Student: What surface of the target does this binder cover?

Tutor: A patch of helices and loops on MOB kinase activator-like 2 from aphids, with both greasy and polar side chains. Every structure and effect here comes from comparing computer predictions, not from measurement.

Student: The target sequence is: MGKGRKTKDKESLCSDDNKLYLEEAVLEKKLPDIDLRILVEIPNGIDFNEWLASHTISIFDNTNLIYGTISEFCTISGCPDMVGPNYRSYLWFDEKGKKSRVAAPLYIDYVMTYVQKTINDETIFPTKYANEFPVGFEVVVRKILRLLFHVIAHLYHSHFRELVLLNLHSHLNCVFAHLSVFNHRYQLIELRETEILQDLVVALKILGNDGETTADDESSDEYKGVINKEPTMSYADPPINMFPNPSPTNTQTLATHIDNF

The starting binder, our first template, is: MPDYYLLPQILLYIIFLGVSDKVIEALEELKKEANDEERKVIEIVIELLSEAKKKNGKDGEESKEEINEVIKKVIKIFEKYYEEE

Here is the predicted structure of the unmutated complex.
Amino acid sequence: MGKGRKTKDKESLCSDDNKLYLEEAVLEKKLPDIDLRILVEIPNGIDFNEWLASHTISIFDNTNLIYGTISEFCTISGCPDMVGPNYRSYLWFDEKGKKSRVAAPLYIDYVMTYVQKTINDETIFPTKYANEFPVGFEVVVRKILRLLFHVIAHLYHSHFRELVLLNLHSHLNCVFAHLSVFNHRYQLIELRETEILQDLVVALKILGNDGETTADDESSDEYKGVINKEPTMSYADPPINMFPNPSPTNTQTLATHIDNF
Amino acid sequence: MPDYYLLPQILLYIIFLGVSDKVIEALEELKKEANDEERKVIEIVIELLSEAKKKNGKDGEESKEEINEVIKKVIKIFEKYYEEE
Repeated sequence: MGKGRKTKDKESLCSDDNKLYLEEAVLEKKLPDIDLRILVEIPNGIDFNEWLASHTISIFDNTNLIYGTISEFCTISGCPDMVGPNYRSYLWFDEKGKKSRVAAPLYIDYVMTYVQKTINDETIFPTKYANEFPVGFEVVVRKILRLLFHVIAHLYHSHFRELVLLNLHSHLNCVFAHLSVFNHRYQLIELRETEILQDLVVALKILGNDGETTADDESSDEYKGVINKEPTMSYADPPINMFPNPSPTNTQTLATHIDNF
Repeated sequence: MPDYYLLPQILLYIIFLGVSDKVIEALEELKKEANDEERKVIEIVIELLSEAKKKNGKDGEESKEEINEVIKKVIKIFEKYYEEE
């Protein structure tokens, strides 16, 4: 419950509109002018769970790589809470199901450790030969992507300046665009989670010009698919039971992939 | 990792870095982590990109249509790869 009561003075109009990731100077290197939906449209013959798994792994690997490059700037003293845009706070669920406030570097380490461990678990992410995904595989994917969205949101909110200085902000935008178009196509993350970066989705034109190519298109009345009554409510599973591995195969992701961003 | 996990990352490289030496270098690095079947597919994609890069000449300016054509060819390569399961 933020104190959220904004004093209705003129200062609020001027001072807090400046999210660094929305500034014109950094947006000039916008995403390529390509319909990004081709990235997430399932190819012929591919099993849907395999498709979900492949994108989840790609988004994780890239998010983990970006964080790894700036992790020295994410400190307990500098980020005592896990916070995203509009000062959205994220709480961690410990192994006993209890919410706790943890500093962002600890939160992110817990997320990356959980995701890496889950992806390495053959009973959840099986080899292609078996193709025996568990019945609740989509629920696992939704949880992973939500947690990765929290990490990306924190990077935009708290570390974007460092990313610009290291010339990594284009790579972060790329990963965000990937996650955003993937989620738009398959509705994997609740709108309530993603709305805090909807302004960036628009600014980067990730979903193209929703204003369409012609001015005489008036079919936009038909508000489709917005009932948001999605199955994530069936996600009443116990809180995330993610403690770091004592034997970390953690952030040793394939850093060699990133050189080209 | 399973054979089908490569396509999203390869498409990301092409979409965001274009048909460039940087993408080819990224695919060479990806190949080091790949199993034998994945490596074969990546090599086919590298050859496709190398030929496409040659046709661009010195302009360095790939049109939207050229990038889309490369993407479609990459997707078809992977569709064949997946069919052999």

Would changing the binder's valine 23 to alanine likely compromise its hold? That valine, in helix 2, has no lasting target contact.

Tutor: Unlikely; the hold would probably tighten, and this becomes the template. Ala23 makes no contact either. The binder settles differently, but the contacts don't explain the gain.

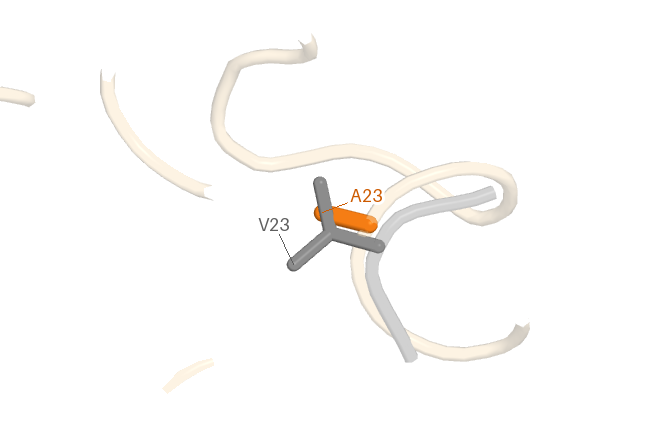
Valine 23 to alanine, with the old side chain gray and the new one orange; target residues, blue in these close-ups, are too distant to appear here. In every panel, a dashed line is a polar contact in that particular model; the discussion ignores those that don't recur across predictions.

Student: What is your verdict on isoleucine 71 to alanine? In helix 4, it rests against target Ile38.

Tutor: Neither help nor hindrance is predicted, so the template stays. Alanine only grazes Ile38, but the binder shifts and its Phe16 reaches target Leu36, perhaps compensating.

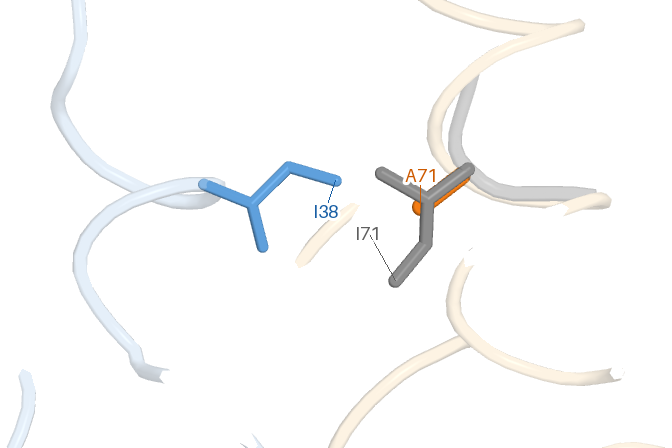
Isoleucine 71 to alanine, beside target Ile38.

Student: Would ordering proline 2 to tyrosine, tyrosine 4 to glutamine, phenylalanine 16 to histidine and lysine 64 to alanine give me a better binder? Pro2 is free. Tyr4 lies against target Glu50, Ala53, Ile57 and Phe133 and hydrogen-bonds to the backbone of Pro126 and Thr127. Phe16 meets target Leu31, Pro32 and Cys174, and Lys64 meets Asp33 and Ile34.

Tutor: No, a far worse one is predicted. Tyr2 finds target Ser54, Gln4 bonds only to Glu50, His16 moves toward Asn62, Cys174 and Val175, and Ala64 loses contact. Giving up two greasy rings may be costly, though no swap is isolated.

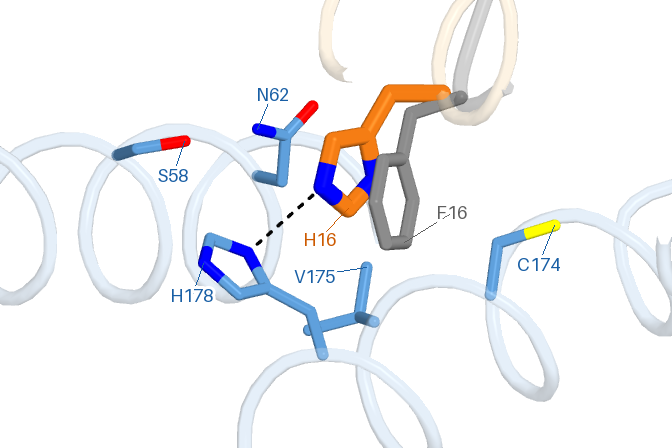
Phenylalanine 16 to histidine, with the old binder overlaid on the new pose, near target Asn62, Cys174 and Val175.

Student: Gain, loss or no change from glutamate 85 to glutamine? This tail residue has no stable contact in the template.

Tutor: No change in predicted binding. Gln85 reaches target Tyr129, but a contact from a loose end probably adds little.

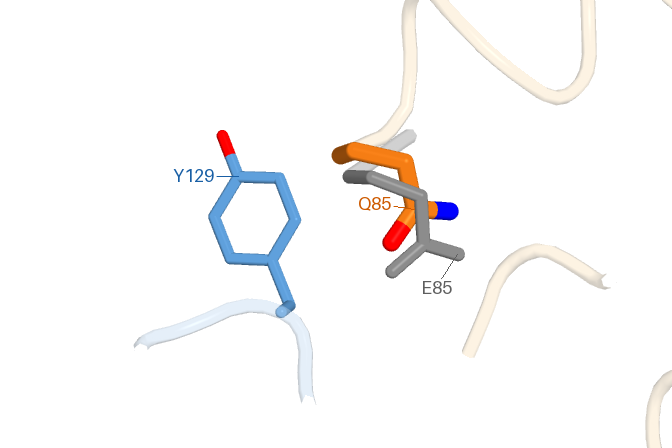
Glutamate 85 to glutamine, with the old binder overlaid on the new pose, beside target Tyr129.

Student: Would glutamate 79 to histidine weaken the hold? From helix 4, it touches target Pro43 and hydrogen-bonds to Asn44, backbone included.

Tutor: Yes, likely by a lot. His79 still touches Asn44, but the hydrogen bonds vanish, and binder Tyr4 loses several contacts as the pose moves. Glutamate's flexible reach and two accepting oxygens probably suit this loop better than a ring does.

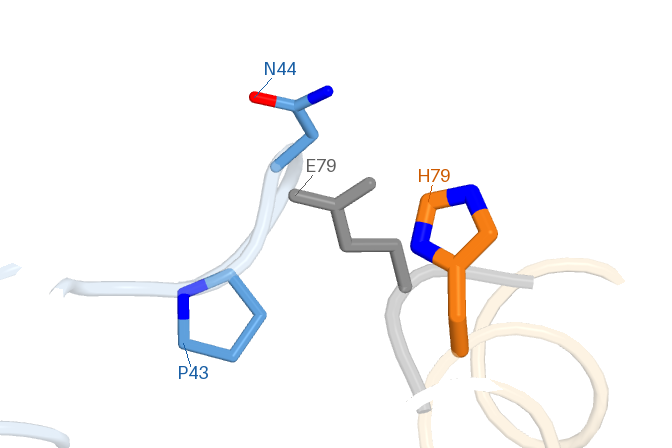
Glutamate 79 to histidine, beside target Pro43 and Asn44.

Student: How do you judge proline 8 to alanine, isoleucine 15 to leucine, isoleucine 75 to phenylalanine and tyrosine 81 to glutamine? Pro8 sits against target Trp51, Ser54 and His55, Ile15 against Pro32, Ile34 and Leu39, and Ile75 against Ile38 and Pro43. Tyr81 is free.

Tutor: A large predicted hindrance, with no reliable placement of the binder. Alanine might underfill its site, or phenylalanine crowd its own, but the causes can't be separated.

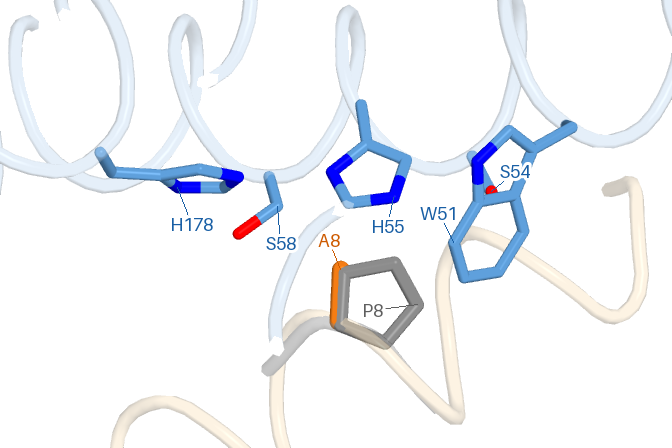
Proline 8 to alanine, overlaid on the template's pose, near target Trp51, Ser54 and His55.

Student: Would I get a better binder by ordering leucine 11 to proline? It sits in helix 1, against target Leu39.

Tutor: No, a much worse one is expected, and no convincing complex forms in the model. Proline lacks the backbone hydrogen that a mid-helix position needs, so it probably distorts helix 1 while also removing a greasy contact.

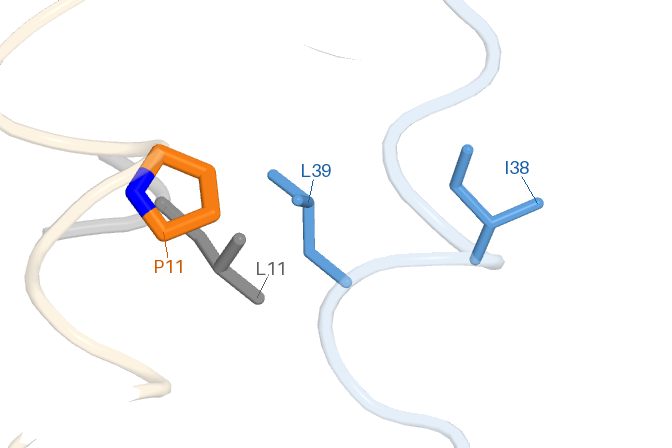
Leucine 11 to proline, near target Ile38 and Leu39.

Student: Gain or loss from isoleucine 15 to leucine, glutamate 38 to leucine, isoleucine 67 to leucine and tyrosine 82 to phenylalanine? Ile15 touches target Pro32, Ile34 and Leu39, Ile67 touches Ile34, and Tyr82 touches Ile46. Binder Glu38 is free.

Tutor: No predicted change. Leu15 meets target Pro32, Leu36 and Cys174, Leu67 adds Pro32, and Phe82 adds Pro43 and Gly45. Position 38 stays free, while binder Leu12 slips off target Leu39 and His178 onto Asn62 and Cys174. Similar greasy side chains seem to trade one fit for another.

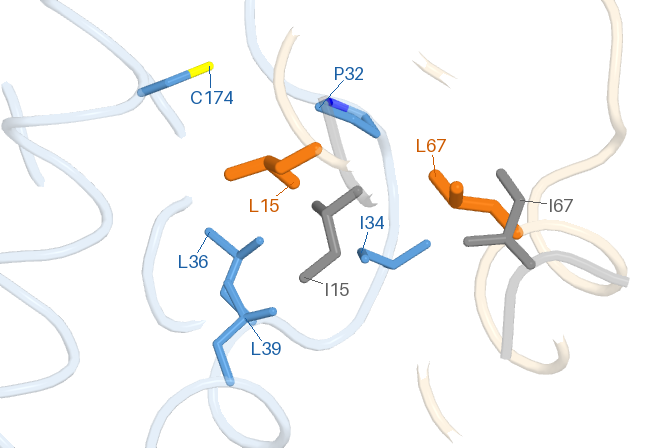
Isoleucine 15 to leucine and isoleucine 67 to leucine, near target Pro32, Ile34 and Leu36.

Student: Would the hold suffer from isoleucine 15 to arginine, phenylalanine 16 to histidine, glutamate 37 to tyrosine and isoleucine 71 to valine? Ile15 and Phe16 cover the patch around target Pro32, Ile71 touches target Ile38, and Glu37 is free.

Tutor: Yes, probably severely; the binder's position becomes uncertain. Putting a charge and a polar ring against that greasy patch is a plausible cause, though all four swaps come together.

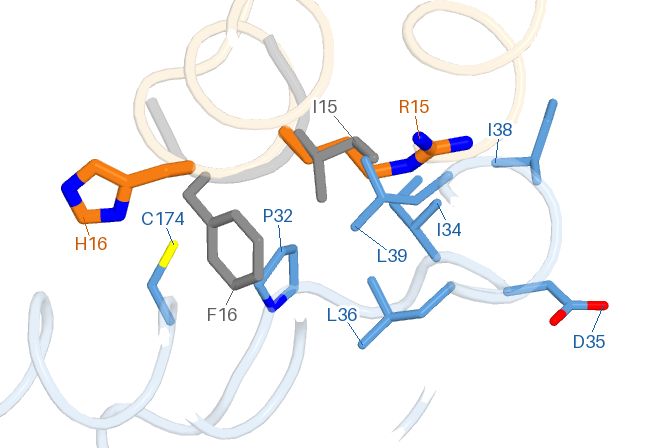
Isoleucine 15 to arginine and phenylalanine 16 to histidine, overlaid on the template's pose, near target Pro32, Ile34 and Leu39.

Student: Your verdict on tyrosine 4 to tryptophan, glutamate 37 to serine, isoleucine 42 to leucine and tyrosine 82 to aspartate? Tyr4 has its broad contact from target Glu50 to Phe133, Tyr82 touches Ile46, and the other two are free.

Tutor: Neither help nor hindrance, by prediction. Trp4 lies on target Glu50 and Ser54, the other three make no contact, and binder Glu79 loses a bond to Asn44. New contacts may offset this: binder Met1 reaches target Ile57, and Tyr5 bonds to the backbone of Pro126.

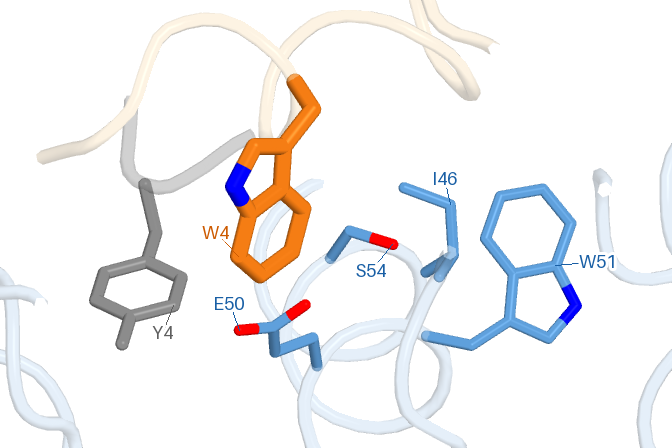
Tyrosine 4 to tryptophan, with the old binder overlaid on the new pose, near target Glu50 and Ser54.

Student: Is a better binder likely from leucine 11 to glutamate, leucine 12 to alanine, glutamate 79 to leucine and tyrosine 82 to serine? Both leucines touch target Leu39, Leu12 also meets His178, Glu79 bonds to Asn44, and Tyr82 touches Ile46.

Tutor: No, the prediction is far worse, without a trustworthy pose. The group takes greasy bulk away from target Leu39 and hydrogen bonding away from Asn44; either could be responsible.

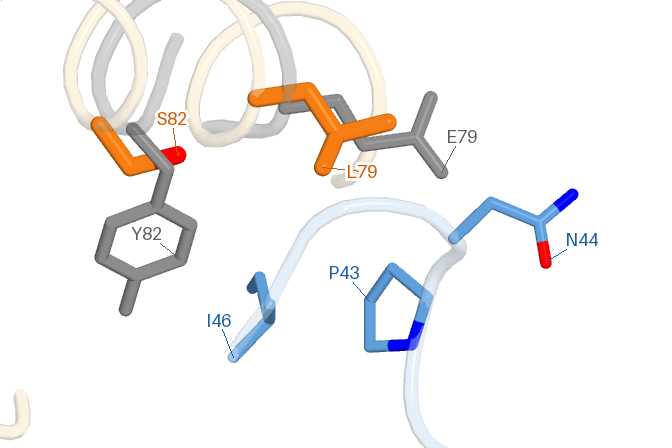
Glutamate 79 to leucine and tyrosine 82 to serine, near target Pro43, Asn44 and Ile46.

Student: Gain, loss or no change from tyrosine 4 to tryptophan, proline 8 to valine, lysine 72 to arginine and tyrosine 82 to alanine? Tyr4 spans target Glu50 to Phe133, Pro8 meets Trp51, Ser54 and His55, Tyr82 touches Ile46, and Lys72 is free.

Tutor: A predicted gain, making this the template. Trp4 now lies on target Pro43, Ile46 and Glu50, Val8 keeps proline's partners, Ala82 touches Gly45, and Arg72 is free. Binder Tyr5 gains hydrogen bonds to target Ser54 and Asp61, while Gln9 loses its bond to Asn62. Shrinking residue 82 may make room for tryptophan, and valine may steady helix 1, but no swap earns the credit alone.

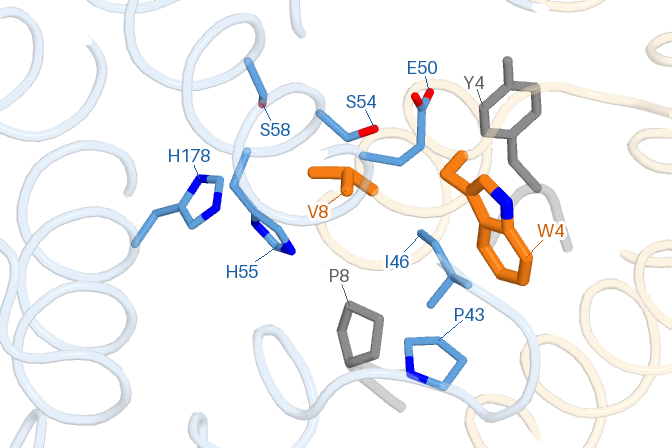
Tyrosine 4 to tryptophan and proline 8 to valine, near target Pro43, Ile46, Glu50 and His55.

Student: Would lysine 22 to glutamate compromise the hold? From helix 2, it only brushes target Asp259 and Asn260.

Tutor: Unlikely; it probably stays the same. Glu22 just skims target Ile240, so charge seems to matter little at this fringe.

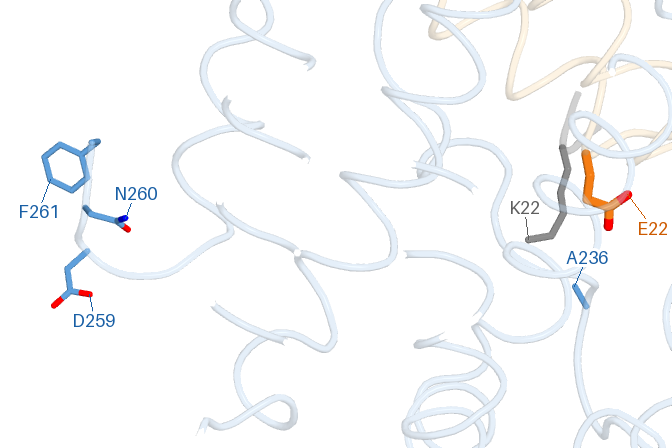
Lysine 22 to glutamate, near target Asp259 and Asn260.

Student: Help or hindrance from isoleucine 15 to leucine by itself? In this template it touches only target Leu39.

Tutor: Neither, in the model, so isoleucine stays. Leu15 also reaches target Ile34, Leu36 and Ile38, but extra neighbors needn't mean a better fit. Either greasy shape seems to serve.

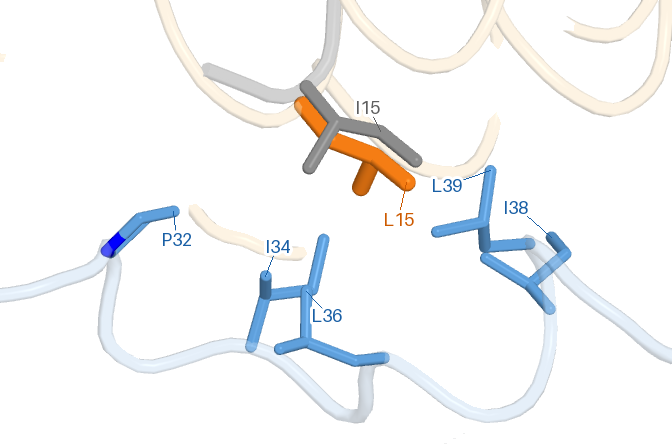
Isoleucine 15 to leucine, among target Ile34, Leu36, Ile38 and Leu39.

Student: Would ordering valine 8 to glutamine, glutamine 9 to serine, leucine 12 to histidine and phenylalanine 16 to tyrosine improve my binder? Val8 meets target Trp51, Ser54 and His55, Leu12 meets Leu39 and His178, and Phe16 meets Leu31, Pro32, Leu36, Cys174 and Ala177. Gln9 is free.

Tutor: No, it is predicted to be far worse, with no dependable docking. Three greasy contacts become more polar at once, which probably makes burying helix 1 costly.

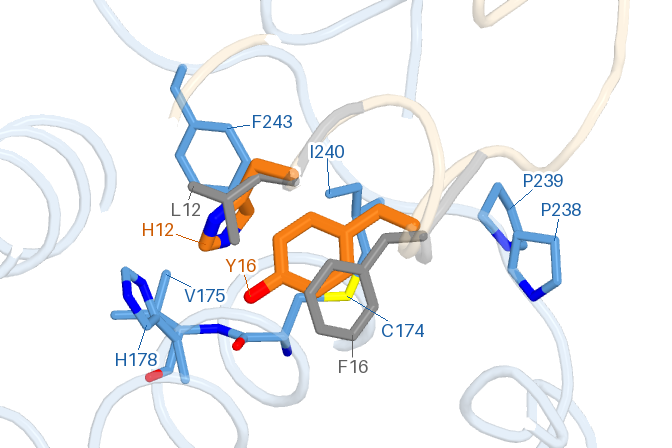
Leucine 12 to histidine and phenylalanine 16 to tyrosine, overlaid on the template's pose, near target Cys174, Val175 and His178.

Student: Which design is best overall?

Tutor: The template carrying Trp4, Val8, Ala23, Arg72 and Ala82, predicted to bind far better than the start: MPDWYLLVQILLYIIFLGVSDKAIEALEELKKEANDEERKVIEIVIELLSEAKKKNGKDGEESKEEINEVIRKVIKIFEKYAEEE

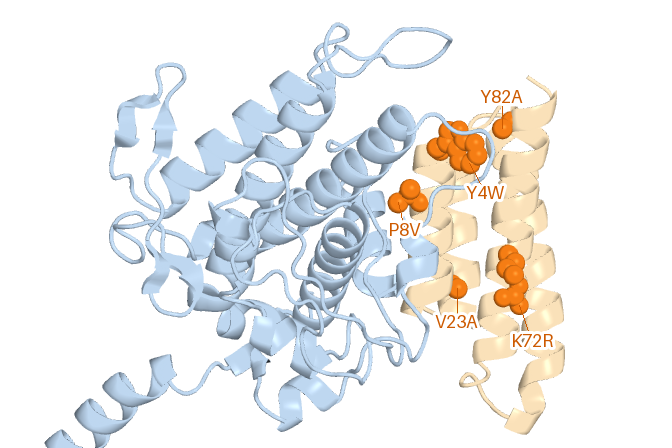
The final complex, with the target pale blue, the binder pale orange and the changed side chains as orange spheres.

Student: So what does this target want?

Tutor: The predictions favor a greasy face on binder helix 1: Leu7 and Val8 against target Trp51, Leu11, Leu12 and isoleucine or leucine at 15 around Leu39, and Phe16 between Pro32 and Cys174. Nearby, they favor aromatic rings, with Trp4 on target Ile46, alongside a small residue 82, and Tyr5 bonding to Asp61. On helix 4 they favor Glu79 hydrogen-bonding to target Asn44. Lys64 pairs with target Asp33 and isoleucines line that helix, though position 71 tolerates alanine, and positions 22 and 85 seem forgiving.

The predictions disfavor proline at 11 and histidine at 79, each on its own. They also argue against polar or charged side chains on helix 1's greasy face, though that evidence comes only from grouped swaps.